Engineer: The target is a thioredoxin domain-containing protein from Halostagnicola, and its site is mostly loops, with a short stretch of helix.

Target sequence: MTGDDGERRHDPVSIRTLDAPGSEPGEISIPNEEQVMFVDLFATDCNPCQEQMPELREAHERIGDEVQFVSVTNESDDVVADEDIVEWWDEYDANWTVGRDTMSDLIVHYGAATPIGIAFDSDGRLQWEESGRKTADQVVTELEAVLEADNGS

Starting 88-residue minibinder: SEEEKIELRYLIAEAFRLNFMVRKLKRQLPPENEDAQRLAREYMQIVIDMLRVARSDYSVEEEIYAVSEAISELEDIVAQLEEMKAAQ

Folding the sequences together gives this model.
């Protein structure tokens, strides 16, 4: 049995992705077990989530070539349309993957206190989990630590 | 059973849909509305309790019961908020 450098919180969850800036329509797995991944759980009616967007944009600009960024909302279609989420992406100059967890298969493992930031290493092990507004510096620092552990182990 | 696991999944999704509906309706009411503030605290607790059960070692049947109760409570909150909105 190999050493345990983190937990596998849950089996991979399939998330439908939207056609938005930096986001291709389709389906992704979270975790993906291929690359270090940062997941942002958000809601469009969440003021701290709105304030989080510029920090995520800066973090993505700094480290997005090494870390896959994915934002996920579990808001249903009758609460917010895909087009409204795409407008959000345009408004904040976001350019990373965004998807929907309308069956709440993902968020049940992390709680409802959005925004929630989650980092997985390339083996799909949970390395960082934090709710509340985070600065770009904090996000980058945590993701650099995950990348260093992932490359050096 | 597999049928019960599928049912639970759809019930959890419905509970979250109602949760977001409560949030939307509350925002349409004046922020000084004391009844709306009380309902905001109640729905938060309902969601917290539902998630606690969903993360536990309870049987699927017990989880279905807990989530179904959360849905019933959220539906009642939605109805109350709709009445408040119609009264303004």
């Amino acid at each position: 049995m190999t050493g345990d450098d983190g937990e596998r919180r849950h089996d991979p969850v399939s998330i439908r992705t939207l056609d938005a800036p930096g986001s291709e329509p389709g389906e992704i797995s979270i975790p993906n077990e291929e690359q270090v991944m940062f997941v942002d759980l958000f809601a469009t009616d969440c003021n701290p989530c709105q304030e989080q967007m510029p920090e995520l944009r800066e973090a993505h600009e700094r480290i997005g070539d090494e870390v896959q960024f994915v934002s996920v909302t579990n808001e249903s279609d009758d609460v917010v349309a895909d087009e409204d989420i795409v407008e959000w992406w345009d408004e904040y100059d976001a350019n990373w993957t965004v998807g929907r967890d309308t069956m709440s298969d993902l968020i049940v493992h992390y709680g409802a206190a959005t925004p929630i930031g989650i980092a997985f290493d390339s083996d799909g092990r949970l390395q960082w989990e934090e709710s509340g507004r985070k600065t770009a510096d904090q996000v980058v620092t945590e993701l650099e630590a995950v990348l260093e552990a992932d490359n050096g182990s | 059973s597999e049928e019960e696991k599928i049912e639970l999944r759809y019930l959890i999704a419905e509970a979250f849909r109602l949760n977001f509906m409560v949030r939307k309706l509350k925002r349409q009411l004046p922020p000084e509305n004391e009844d709306a503030q009380r309902l905001a605290r109640e729905y938060m607790q309902i969601v917290i309790d539902m998630l606690r059960v969903a993360r536990s070692d309870y049987s699927v049947e017990e989880e279905i019961y807990a989530v179904s109760e959360a849905i019933s409570e959220l539906e009642d909150i939605v109805a109350q908020l709709e009445e408040m909105k119609a009264a303004q």

How do they meet?

Analyst: Every structure and binding verdict here comes from computation rather than experiment. On binder helix 1, Arg9, Tyr10 and Ala13 gather around target Met103, Phe16 rests on target Ser104 and Ile107, and Phe20 lies against neighboring loops. Binder arginines pair with target Asp45, Asp78 and Asp105. From helix 2, Leu51 and Arg55 reach target residues 108 to 112.

Engineer: With that binder as the baseline, what about leucine in place of Arg9 and tryptophan in place of Tyr10?

Analyst: That is a much poorer predicted binder, with no reliable placement. Both original residues touch target Met103, and binder Arg9 forms a salt bridge with target Asp105. Leucine cannot supply that charge, and tryptophan may be too bulky.

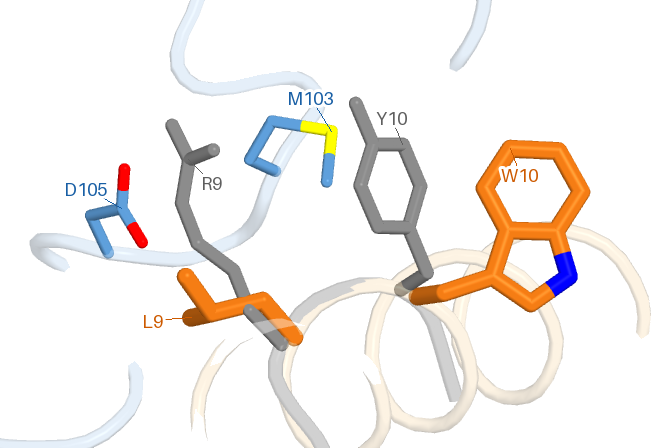
Leucine and tryptophan in place of Arg9 and Tyr10 are overlaid on the baseline pose near target Met103 and Asp105, with old side chains gray, new ones orange and target residues blue. Here and below, any dashes link polar atoms that lie close in one sampled model; the text counts only contacts that most of the models share.

Engineer: And leucine in place of Ala13, histidine of Phe16, isoleucine of Arg27 and tyrosine of Arg55?

Analyst: Predicted binding is far poorer, and the pose is uncertain. Arg27's salt bridge to target Asp45 becomes impossible, while Arg55's hydrogen bond to the target His109 backbone is at risk. No single change can be blamed.

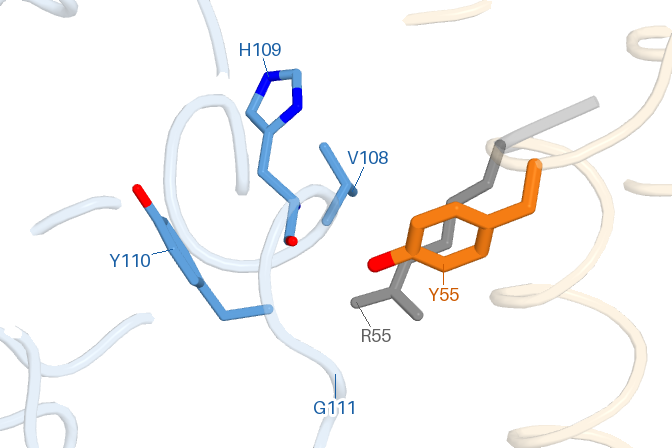
Tyrosine in place of Arg55 is overlaid on the baseline pose beside target His109 and Tyr110.

Engineer: What about proline in place of Met44 and glycine in place of Ser56?

Analyst: This is a better predicted binder and becomes the baseline. Neither position, in helix 2 and a loop respectively, holds a lasting target contact before or after. The contacts leave the gain unexplained, and proline ordinarily strains a helix.

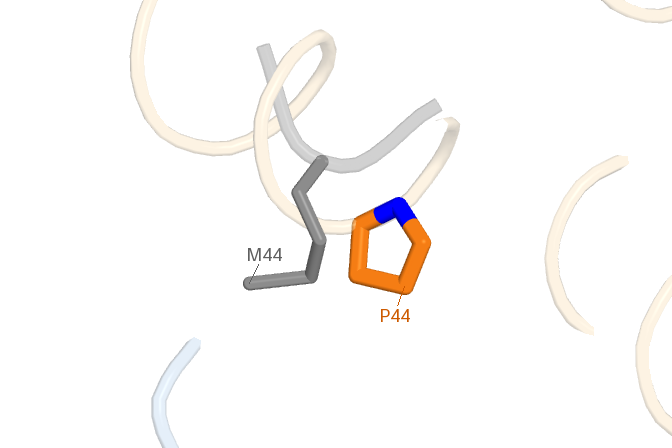
Proline in place of Met44 appears with no target residue nearby.

Engineer: Lysine in place of Phe20, with valine in place of Ile48?

Analyst: The pair gives a much poorer predicted binder that cannot be placed dependably. Phe20's ring lies against target Ala43, Asn74, Glu75 and Val79, whereas Ile48 only grazes target Ala112. A flexible, charged lysine probably substitutes badly for that broad surface.

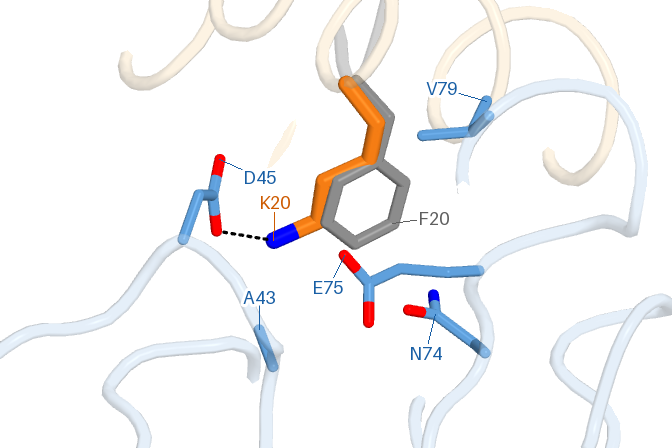
Lysine in place of Phe20 is shown with target Ala43, Asn74, Glu75 and Val79.

Engineer: How about leucine in place of Tyr10 and isoleucine in place of Arg17?

Analyst: It is a far poorer predicted binder, without a trustworthy pose. Tyr10's ring leaves target Met103, and isoleucine cannot reproduce Arg17's salt bridge to target Asp78. Either could matter.

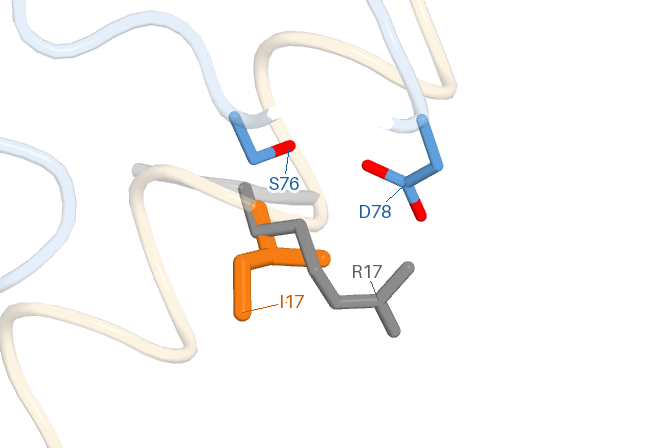
Isoleucine in place of Arg17 is overlaid on the baseline pose near target Ser76 and Asp78.

Engineer: Glutamate in place of Tyr10 and leucine in place of Arg23?

Analyst: Those make a much poorer predicted binder. Glu10 only brushes target Met103, and Leu23 touches target Asp45 without arginine's salt bridge. Phe16 gains contact with target Asn74, apparently too little compensation.

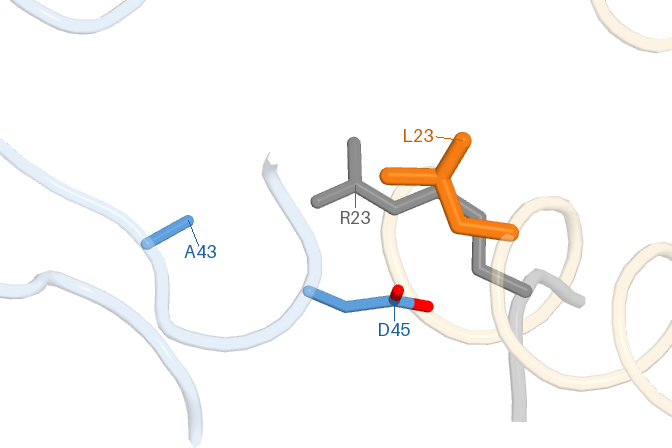
Leucine in place of Arg23 is shown beside target Ala43 and Asp45.

Engineer: What follows from methionine in place of Asn19 and asparagine in place of Gln37?

Analyst: A better predicted binder results, and both changes enter the baseline. Neither position steadily engages the target in either design. Methionine generally suits a helix better than asparagine, so it might steady helix 1, but the contacts offer no explanation.

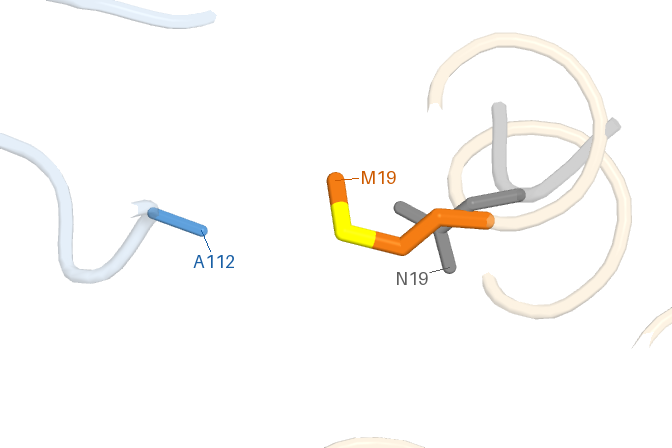
Methionine in place of Asn19 is shown with target Ala112.

Engineer: Serine in place of Ala13, plus glutamate in place of Arg23?

Analyst: This design is a far poorer predicted binder. Ser13 stays against target Met103 and adds a hydrogen bond to the target Thr102 backbone, but Tyr10 loses its hold on that methionine. Glu23 puts negative charge beside target Asp45, probably turning attraction into repulsion.

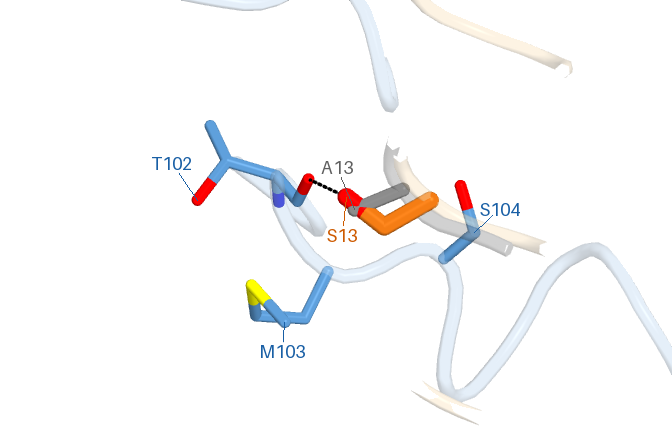
Serine in place of Ala13 is shown with target Thr102, Met103 and Ser104.

Engineer: And leucine in place of Tyr10 with lysine in place of Arg55?

Analyst: That is a poorer predicted binder. Leu10 still meets target Met103. Lys55 touches target His109 but lacks arginine's backbone hydrogen bond there and its contact with target Val108, suggesting that charge alone is insufficient. The steeper fall when Leu10 accompanies Ile17 hints that Arg17 matters, though the baselines differ.

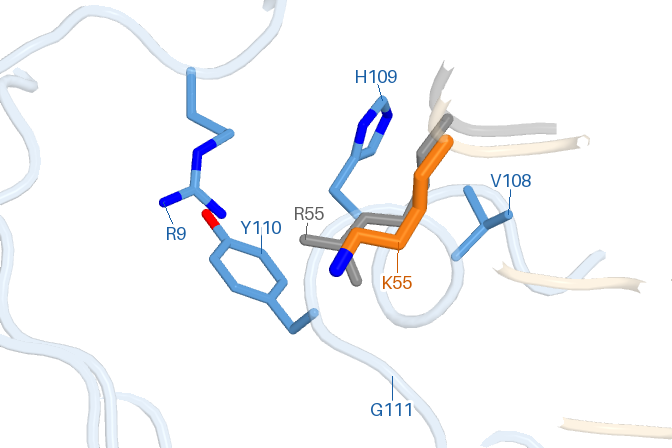
Lysine in place of Arg55 is shown near target Arg9, Val108 and His109.

Engineer: What about methionine in place of both Arg9 and Arg23, leucine in place of Ala13 and glutamine in place of Phe16?

Analyst: Together they yield a much poorer predicted binder, with no settled pose. Methionines cannot keep the salt bridges to target Asp105 and Asp45, and polar glutamine replaces a ring lying against target Ser104, Ile107 and Ala112. Their effects cannot be separated.

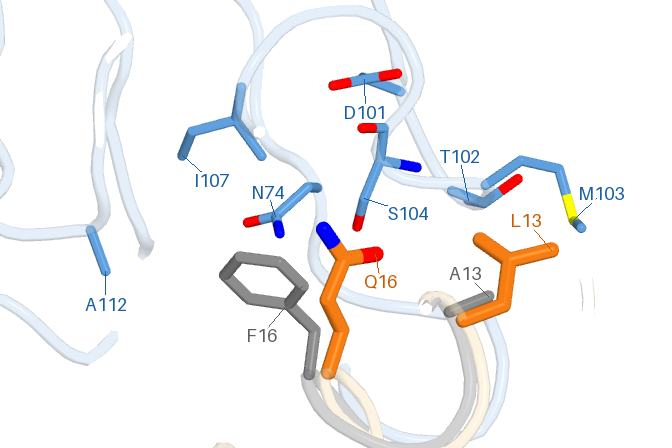
Glutamine and leucine in place of Phe16 and Ala13 are overlaid on the baseline pose near target Met103, Ser104 and Ile107.

Engineer: Leucine in place of Ala13 and tyrosine in place of Leu51?

Analyst: Predicted binding is far poorer, and the placement is unreliable. Ala13 sits against target Met103, and Leu51 against target Val108 and Gly111. Both replacements are larger, so crowding is plausible.

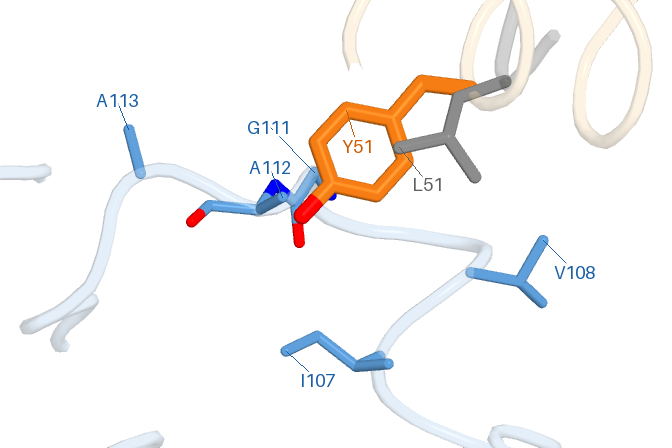
Tyrosine in place of Leu51 is overlaid on the baseline pose beside target Val108, Gly111 and Ala112.

Engineer: How does the design fare with asparagine in place of Ser1, glutamine of Phe20, lysine of Arg55 and arginine of Ala86?

Analyst: It comes out a much poorer predicted binder. Gln20 hydrogen-bonds to the backbone of target Asn74 and Ser76, but retains the ring's packing only at target Glu75 and Val79. Lys55 keeps target Val108 and loses target His109. Positions 1 and 86 have no regular partner. The new hydrogen bonds seemingly cannot offset the losses.

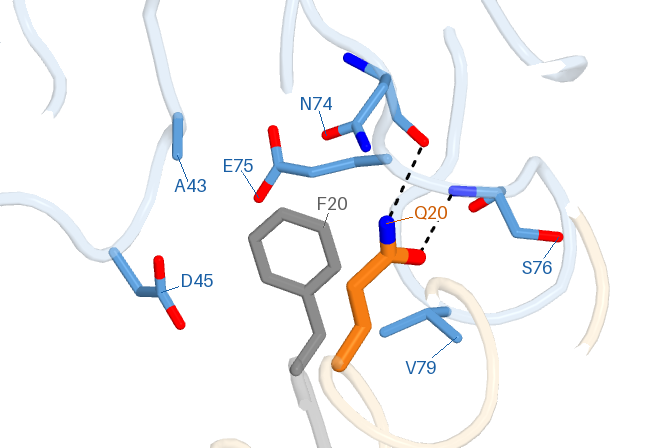
Glutamine in place of Phe20 is shown among target Asn74, Glu75, Ser76 and Val79.

Engineer: Glutamate in place of Phe16 and valine in place of Leu51?

Analyst: The result is a far poorer predicted binder, lacking a dependable pose. Glutamate would bring charge against the nonpolar target Ile107, where the ring sits, and the shorter valine may not reach target Val108 and Gly111.

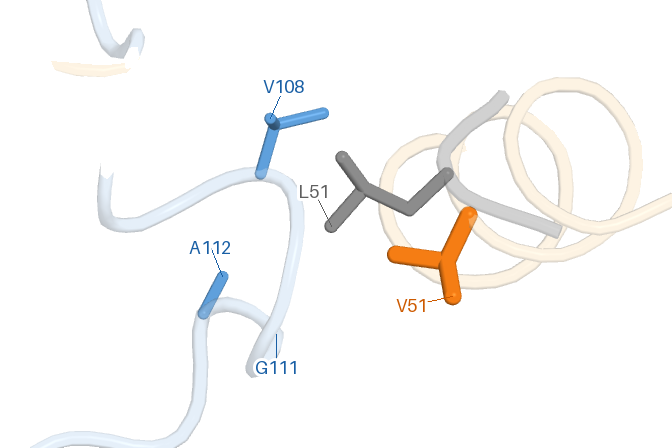
Valine in place of Leu51 is overlaid on the baseline pose near target Val108, Gly111 and Ala112.

Engineer: What about glutamine in place of Tyr43, leucine of Ala54, lysine of Glu63 and isoleucine of Met84?

Analyst: This is a better predicted binder, so all four join the baseline. Leu54, like alanine, merely skims target Val108, and the others make no lasting contact. Binder Arg17 gains packing against target Asp78, while binder Arg9 loses packing against target Asp105 but keeps its salt bridge. These shifts do not clearly explain the gain.

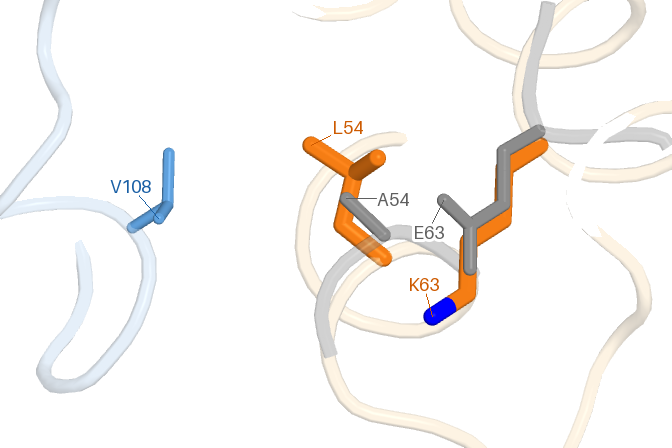
Leucine and lysine in place of Ala54 and Glu63 are shown with target Val108.

Engineer: Leucine in place of Arg9, with histidine in place of Tyr10?

Analyst: They make a much poorer predicted binder. His10 maintains contact with target Met103. Leu9 gives up that methionine and rests against target Asp105 without balancing its charge, a likely cost.

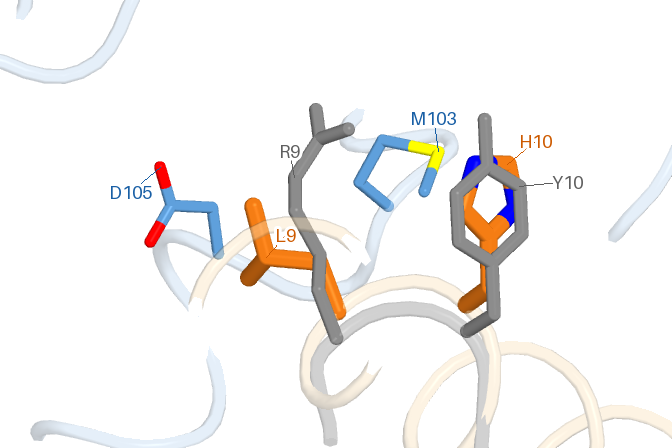
Leucine and histidine in place of Arg9 and Tyr10 are shown beside target Met103 and Asp105.

Engineer: And aspartate in place of Glu32 with arginine in place of Glu82?

Analyst: It is a comparable predicted binder, and the baseline stays. These positions, in a loop and helix 3, have no consistent target contact either way.

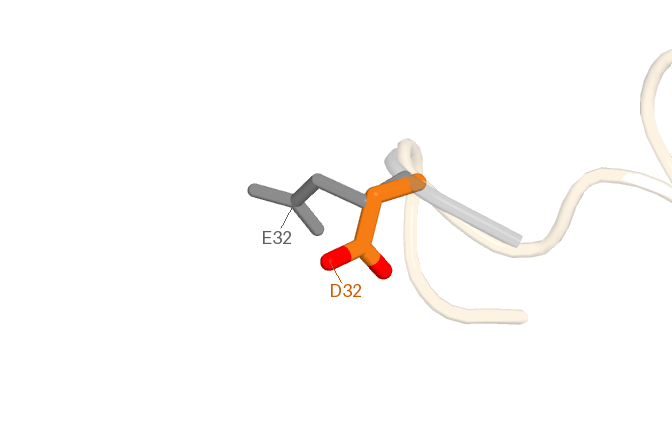
Aspartate in place of Glu32 appears with no target residue nearby.

Engineer: Which design is best overall?

Analyst: The one carrying Met19, Asn37, Gln43, Pro44, Leu54, Gly56, Lys63 and Ile84. It is a far better predicted binder than the start, with a confidently modelled interface.

Its sequence: SEEEKIELRYLIAEAFRLMFMVRKLKRQLPPENEDANRLAREQPQIVIDMLRVLRGDYSVEEKIYAVSEAISELEDIVAQLEEIKAAQ

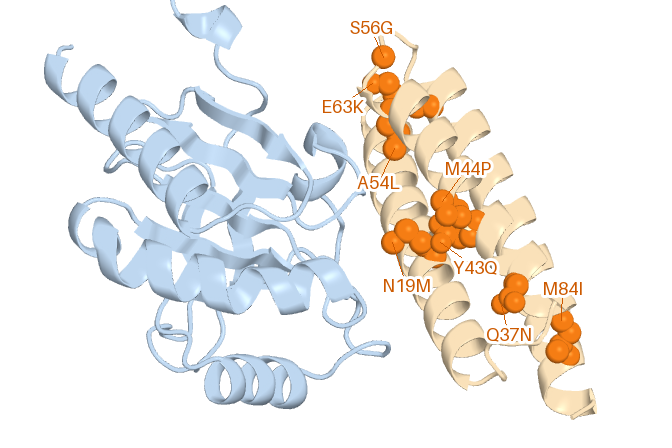
The whole final complex shows the target pale blue, the binder pale orange and side chains differing from the start as orange spheres.

Engineer: What does this target want from a binder?

Analyst: The predictions favor arginines facing the target's aspartates: binder position 9 for Asp105, 17 for Asp78, and 23 and 27 for Asp45. Between them, they favor phenylalanines at 16 and 20, with tyrosine at 10 and a small alanine at 13 against target Met103. Helix 2 contributes a medium-sized, nonpolar Leu51 and a long Arg55 reaching target Val108 and His109.

Because the changes come in groups, each preference is an inference. The predictions argue against removing or reversing those positive charges, making the rings polar, or adding bulk at 13 and 51. The predicted gains all come from preserving the main contact residues while changing positions beside or away from them.